# A nanobody against a clostridial Spo0A homolog

A phenylalanine sits on a helix of the stage 0 sporulation protein A homolog from Clostridia, amid aliphatic side chains and acidic neighbours. What does such a surface ask of a nanobody?

Target sequence: MKDPVILVAEDSKYMRTVIGMTIKGMGYNSLFFAADGFETIEKAILLKPDIITLDITIPKINGLDVIPEILEVSPSSIIIMVTAMHNQDIIKQAIKSGASDFIHKPFQKETLENVIRSHVQKISV

Starting nanobody: QVQLVESGGGSVQAGGSLRLSCAASGNTSLIRTLGWFRQAPGKEREGVAALKTSDGNTYYADSVKGRFTVSLDNAKNTVYLQMNSLKPEDTALYYCAATPLRLKRRLIRAEYYQYWGQGTQVTVSA

Structure prediction before any mutation:
């Protein structure tokens, strides 16, 4: 996949900017944003993203509840959780619900790049 | 970007019938579940009925089962609530609601509905 459709679901404008600039710096240009759980689902319906970065604490619909709703409308989307939480039970719940990977906040730019690149390469099989 | 407009409310005597309509407009491809809610004076808003647009599956609150029927006319983007055998306790402001969520188990919880109509009053006299 040379230009994956990437949705960044994050309520913090600062964090949307950080993640967005990192993705653009990788040479990916099909980049979209959501600030809450309803908007995330609506954009999953409309865009069928290849990759979704999802903050567990996104407002309106809890990030863990949003995962199965995304996969209902976009079953091929790769969901990467981006979270400040280190609770192993929450991590296990996200995996059970269908998350493919995690990034803990705070994160280095290179960590985000490496996780995204790894999953983009798998899509292009 | 979905708008909902209800109609069909009014006053009837107990045992009567009413049909509520809710016309949806805007980006209706985002609607995956439609619901009817009601709020009686001094009570919390409660779910009455819901319909999934993908398969037509319906859900009803126990208090209305067998008396109310929810249906969808896709050609008109209009959901209906047929209310039969009305009782005074059905008196409430009735709301149409829509959500992009599929809602496998939580079909009539108001926090899962993004779009709401203005409400239409139903009054059932003894």

Every structure and every effect on binding here is a computational prediction, with nothing measured. Residues are numbered sequentially along each chain, without an antibody numbering scheme.

The phenylalanine is target F38. In the starting model, the binder's CDR3 loop meets it with P100, L101 and Q114, and also reaches the target acids E42, D65, E69 and E72. From CDR1, binder L30 and R32 rest against target I45. Each candidate is made by editing the incumbent, the best binder so far, and is judged against it.

## Around target E42 and I45

Q: Is binding to the target preserved in the Y115W candidate?

A: No, predicted binding is greatly reduced. Binder Y115, in CDR3, hydrogen-bonds to target E42, whereas the tryptophan version cannot be placed reliably on the target. Tryptophan is bulkier and lacks the hydroxyl, so it plausibly cannot offer a donor in the same spot. The starting design stays the incumbent.

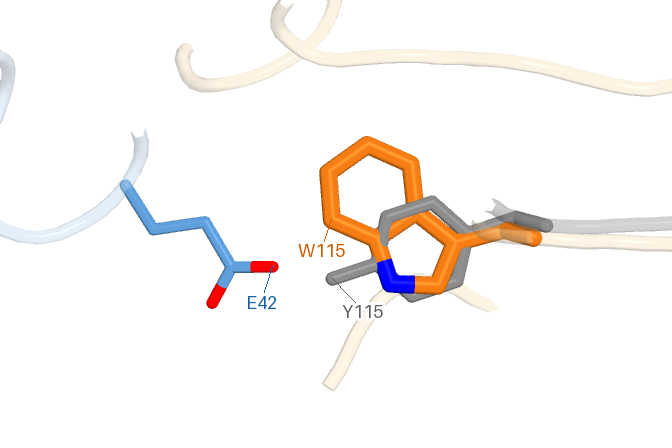
Y115W beside target E42, with the old side chain in gray, the new one in orange and target residues in blue. The close-ups each come from a single predicted structure, whose polar contacts are dashed; the text goes by what most predictions agree on, which may be fewer bonds.

Q: A quick check on S29G, L30A and R106L together: gain, loss, or wash?

A: A large predicted loss. In the incumbent, S29 only grazes target I45 and L46, L30 lies against both and against E42, and R106 forms a salt bridge with target D65. The candidate has no dependable pose. Shrinking the CDR1 leucine and removing the CDR3 charge could each hurt, but their effects cannot be separated.

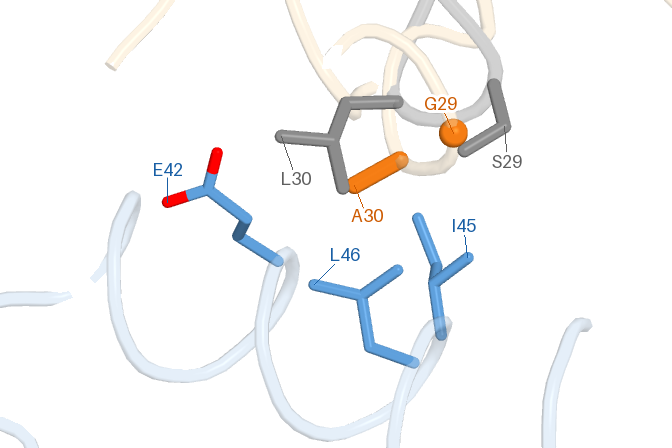
L30A and S29G with target E42, I45 and L46.

Q: How do L30Y, R32V and R102H change binding?

A: They erode modelled binding. Binder Y30 keeps target E42 but loses I45 and L46. V32 merely brushes target I45, where arginine lay against I45 and V73. H102 keeps the backbone hydrogen bond to target E69 and touches E72, but without the salt bridge. Thinner hydrophobic contact and a lost charge pair are both plausible costs.

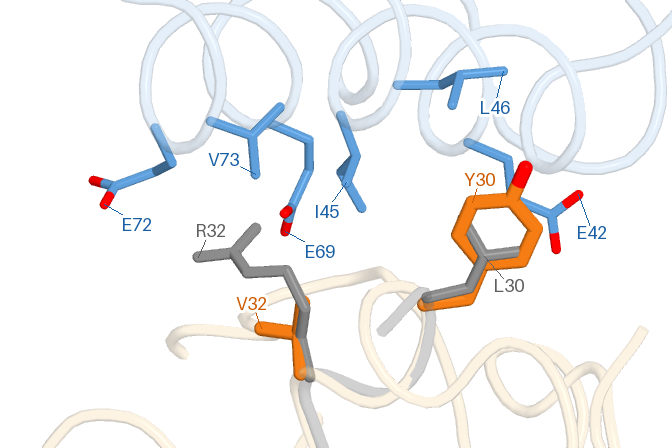
L30Y and R32V with target E42, I45, L46, E69, E72 and V73.

## CDR3 over the hydrophobic patch

Q: Does binding survive P100Q, L103V and K104E?

A: It is predicted to fall sharply. The incumbent's P100 sits on target F38, I41 and E42, its L103 backbone bonds to target E69, and K104 pairs with target E72. No trustworthy complex emerges after the edits. Losing proline may loosen the loop, and glutamate at 104 would bring negative charge toward an acid.

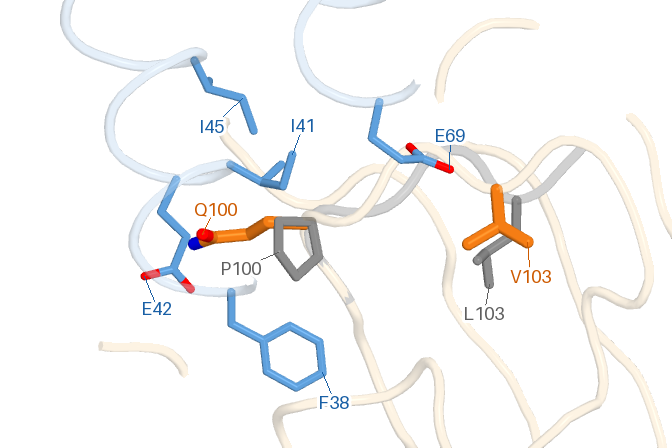
P100Q and L103V, laid onto the incumbent's pose, with target F38, I41, E42, I45 and E69.

Q: L30I, R32K and P100L: gain, loss, or wash?

A: A heavy loss in the prediction. The original binder residues together cover the target helix from F38 to L46, with R32 also reaching target V73. Their replacements leave the binding mode unresolved. Each edit keeps its residue nonpolar or positive as before, which suggests that shape or loop geometry matters at one or more of these positions.

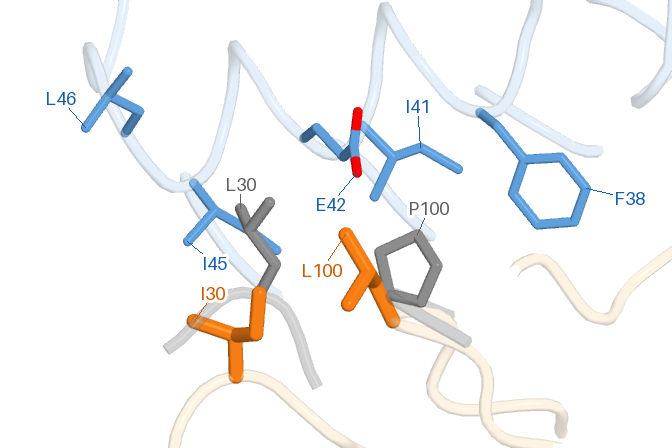
P100L and L30I with target F38, I41, E42, I45 and L46.

Q: What do S29L, L101I and Y113F do to binding?

A: They leave predicted binding about as it is. Binder I101 retains target F38, I41 and I61 but lets go of E69, while positions 29 and 113 stay at the fringe. Elsewhere, binder R32 gains a salt bridge with target E72, and binder L103 loses its backbone bond to E69. These shifts may offset each other, and the edits are not carried forward.

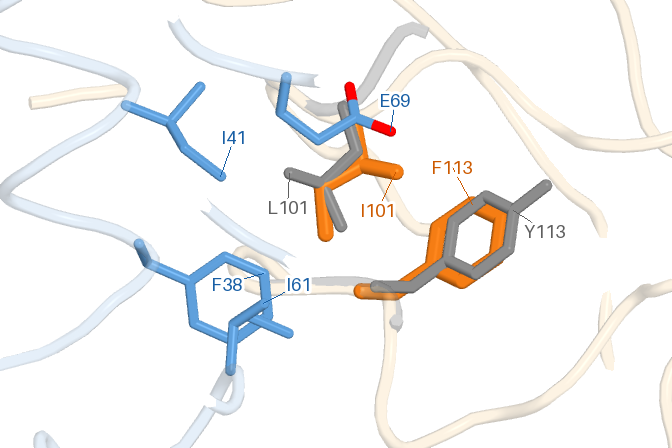
L101I and Y113F with target F38, I41, I61 and E69.

## The edges of the patch

Q: Is binding preserved with Q114M?

A: No, it is expected to be much weaker. Binder Q114 leans on target F38, yet with methionine the model finds no convincing arrangement. Methionine usually suits an aromatic neighbour, so that contact does not explain the result. Perhaps the charged surroundings of F38 favor a polar tip.

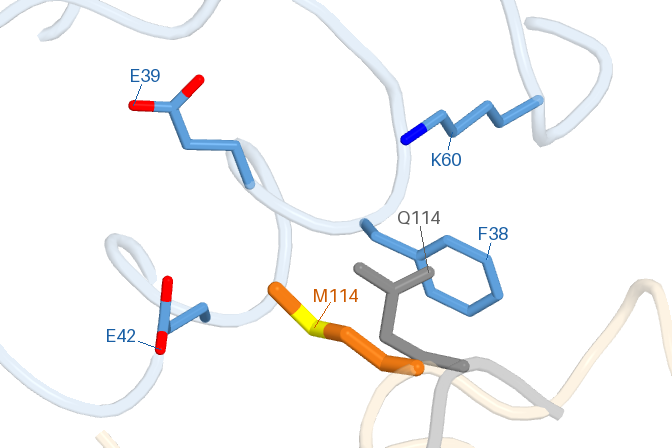
Q114M with target F38, E39, E42 and K60.

Q: Are R102P, L103I and Y115D a gain, a loss, or a wash?

A: A large computed loss. The incumbent's 102 and 103 backbones bond to target E69, R102 pairs with target E72, and Y115 bonds to target E42. The candidate's placement is uncertain, so we can only infer causes. Proline has no backbone NH to donate, and aspartate at 115 would face another acid.

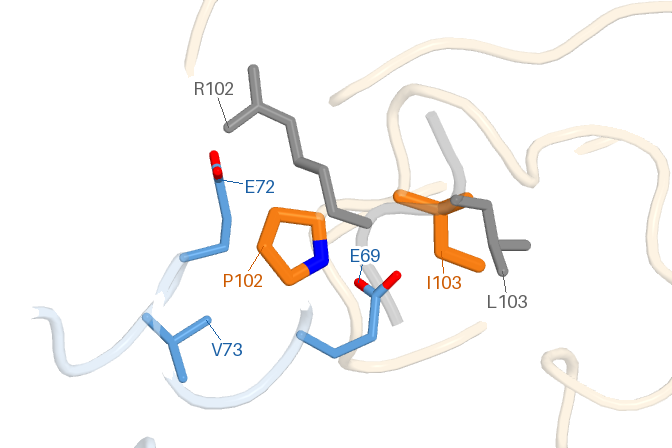
R102P and L103I with target E69, E72 and V73.

Q: How does L30Y alone change binding?

A: It severely erodes predicted binding. Binder L30 fits against target E42, I45 and L46, and tyrosine leaves no reliable pose. The ring may suit this helix surface less well than leucine does. Context seems to matter too, since the same edit alongside R32V and R102H keeps a pose and fares less badly.

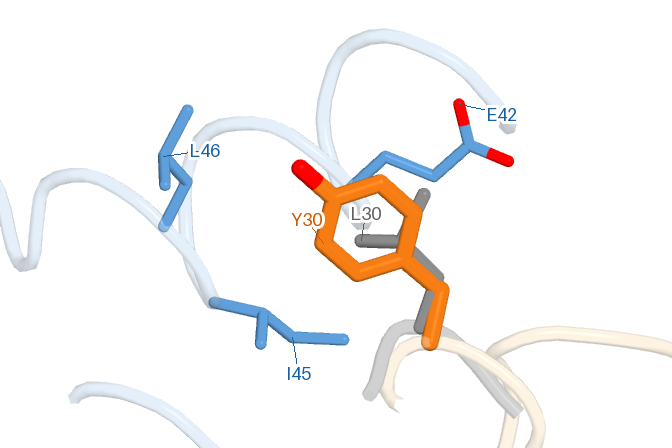
L30Y with target E42, I45 and L46.

## The charged neighbours of target F38

Q: Is binding preserved in the Q114R candidate?

A: Preserved and improved, by the model's estimate. Binder R114 still lies against target F38 and adds a salt bridge with target E42. Its long stem can cover the ring while its positive tip meets the acid, which apparently outweighs the nearby like charge of target K60. Q114R is carried forward in the new incumbent.

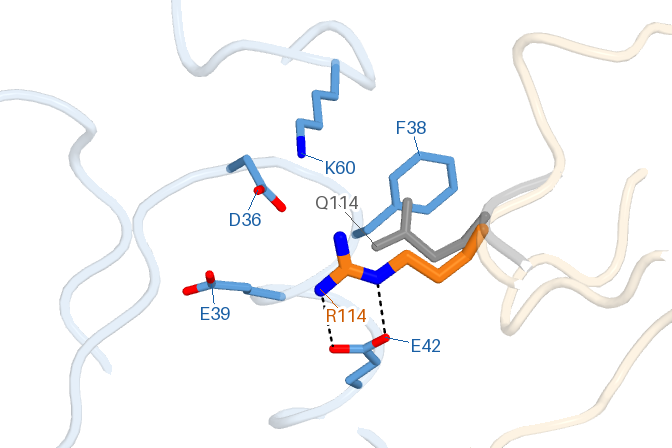
Q114R with target D36, F38, E39, E42 and K60.

Q: A quick check on E111I, Y112M and R114N: gain, loss, or wash?

A: A steep predicted loss. Binder N114 keeps target F38 but has a hydrogen bond to E42 in place of the salt bridge. M112 meets target I61 as tyrosine does, I111 stays marginal, and binder Y115 now also presses on target E42. The missing charge is a reasonable suspect, though so is the missing ring at 112.

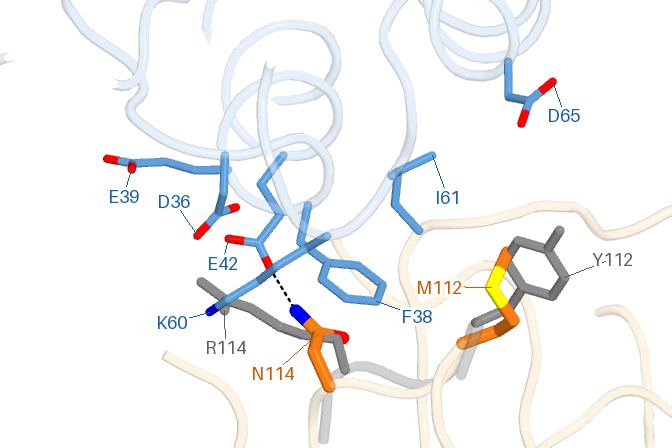
R114N and Y112M with target D36, F38, E39, E42, K60, I61 and D65.

Q: Briefly, what does R114E do to binding?

A: It weakens computed binding. Binder E114 still touches target F38, but the salt bridge with target E42 gives way to neighbouring negative charges. Since the ring contact survives this lone edit, charge is the likely difference. The incumbent keeps R114.

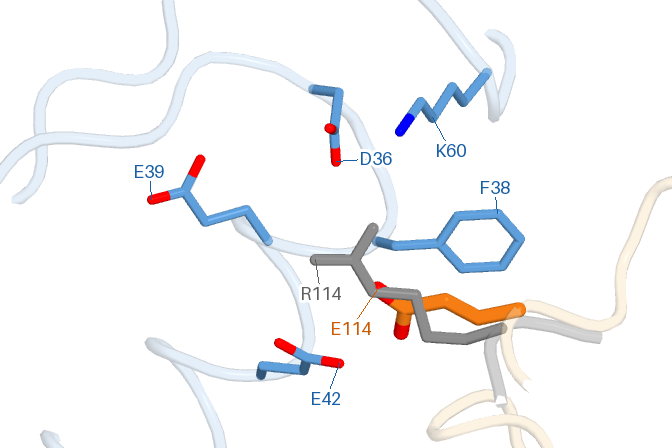
R114E with target D36, F38, E39, E42 and K60.

## The helix bearing target D65, E69 and E72

Q: Is binding preserved with R32Q, R102V and K104R?

A: Yes, and it is predicted to improve. Binder Q32 keeps target I45 and V73, giving up the salt bridge that R32 makes with target E69 in the incumbent. V102 loses its charge pairing with target E72 but still touches it and retains the backbone bond to E69. R104 forms a salt bridge with E72, whereas K104 in this incumbent has no steady contact.

Elsewhere, binder Y112 gains a hydrogen bond to target D65, and R114 settles against target E42. Arginine's reach may make 104 a better place to meet E72, but no edit can take the credit alone. All three pass into the new incumbent.

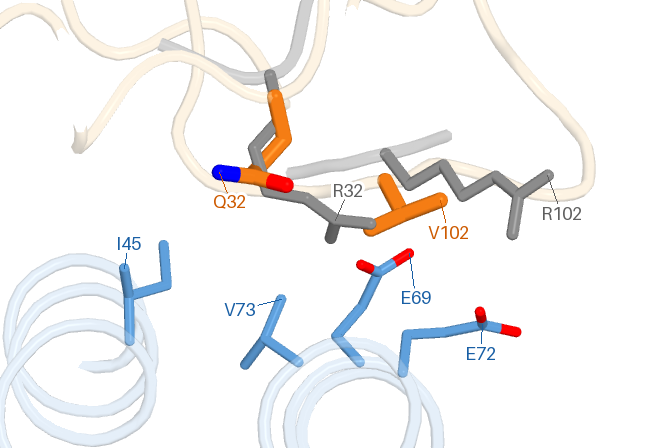
R32Q and R102V with target I45, E69, E72 and V73.

Q: Y112K: gain, loss, or wash?

A: A predicted loss. Binder Y112 rests on target I61 and hydrogen-bonds to D65, while lysine only skims F38 and I61. Binder R114 also loses its close fit against target E42. Lysine forms no salt bridge with D65, so a ring with a hydroxyl seems more useful here than a positive charge.

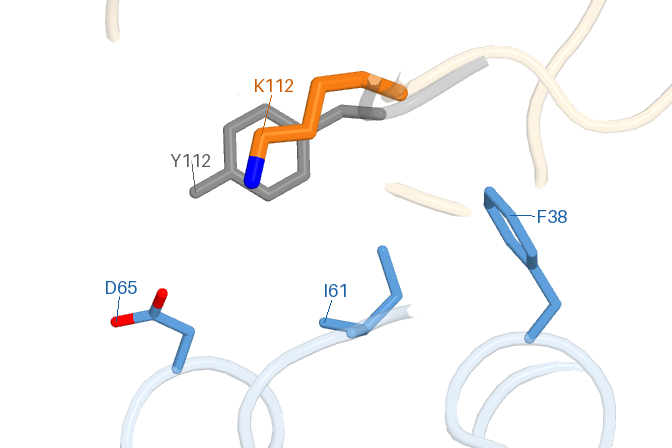
Y112K with target F38, I61 and D65.

## Around target I41 and I61

Q: How do L101F, Y112G and Y115W change binding?

A: They cut modelled binding sharply. Binder F101 keeps target F38, I41, I61 and E69, and adds V66. However, G112 abandons target I61 and D65, and W115 touches target E42 without a hydrogen bond. The tyrosine losses may outweigh the wider contact at 101, or phenylalanine may itself fit poorly.

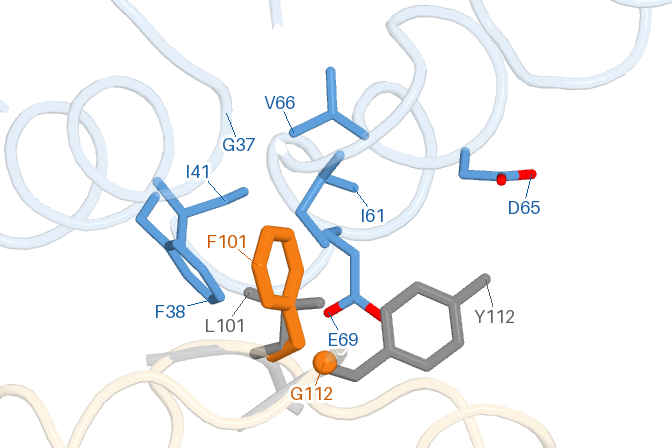
L101F and Y112G with target G37, F38, I41, I61, D65, V66 and E69.

Q: Does binding hold up under L30W, P100I and V102N?

A: No, it is predicted to drop a long way. The incumbent's L30 and P100 cover the helix bearing target I41 and I45, and V102 meets target E69 and E72. The candidate cannot be positioned with any certainty. Bulk at 30 and the loss of proline's constraint are possible causes, although asparagine may contribute.

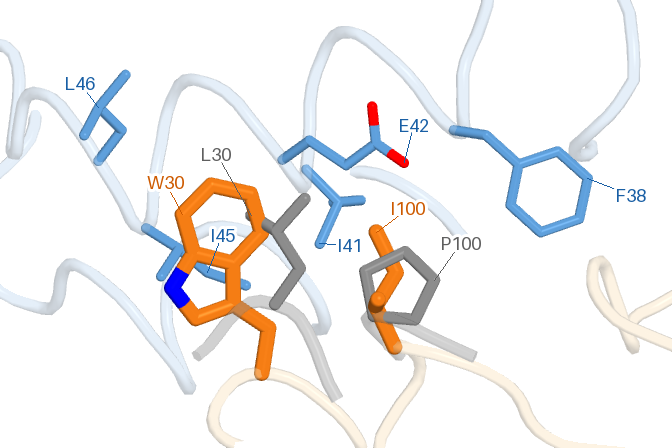
P100I and L30W with target F38, I41, E42, I45 and L46.

Q: L101F, L103E and Y112F: gain, loss, or wash?

A: A large loss in expected binding. Binder F101 meets the same target residues as leucine. E103 keeps the backbone bond to target E69 but sets its negative charge against that acid. F112 holds target I61 but, lacking a hydroxyl, loses the bond to D65. Repulsion and the missing bond are plausible costs, and the incumbent stands.

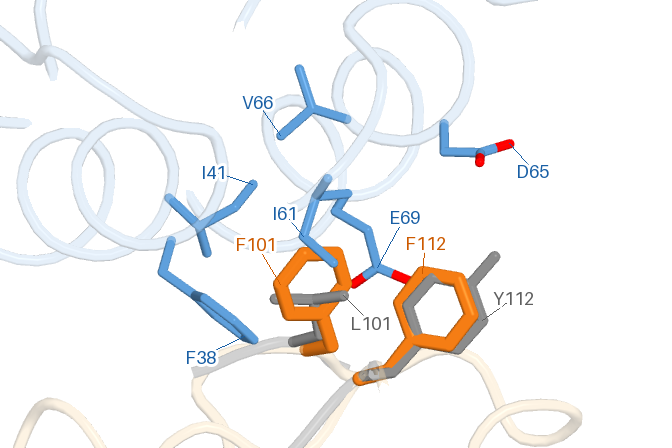
L101F and Y112F with target F38, I41, I61, D65, V66 and E69.

## The whole interface

The best design carries R32Q, R102V, K104R and Q114R. It is predicted to bind far better than the start, and its interface is modelled with confidence.

Final sequence: QVQLVESGGGSVQAGGSLRLSCAASGNTSLIQTLGWFRQAPGKEREGVAALKTSDGNTYYADSVKGRFTVSLDNAKNTVYLQMNSLKPEDTALYYCAATPLVLRRRLIRAEYYRYWGQGTQVTVSA

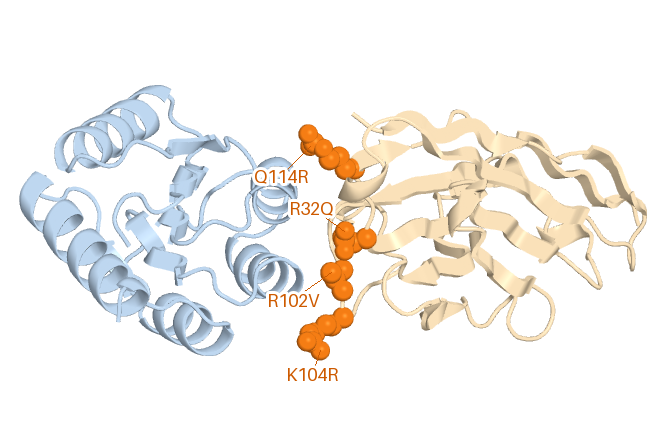
The final complex, with the target in pale blue, the binder in pale orange and side chains that differ from the start as orange spheres.

What, then, does this target want? At the centre, the predictions favor compact nonpolar side chains: binder P100 and L101 over target F38 and I41, and binder L30 against target I45 and L46. Isoleucine appears tolerable at 101. Every candidate that replaces L30 or P100 fares worse, although only L30Y is tested alone.

Around that centre, they favor well-placed positive charges. In the final model, binder R114 pairs with target D36 and E42 while covering F38, R104 pairs with target E72, and R106 with target D65. Neutral Q32 and V102 serve in the binder, at least alongside R104. The predictions also favor binder Y112 and Y115, which hydrogen-bond to target D65 and E42 respectively, and a backbone at 102 and 103 that can bond to target E69.

They argue against aromatic bulk at binder position 30, lysine at 112, methionine or glutamate at 114, and tryptophan at 115. Less directly, because those edits come in combinations, they also discourage phenylalanine at 101, proline at 102, and acids at 103, 104 or 115 facing this already acidic surface.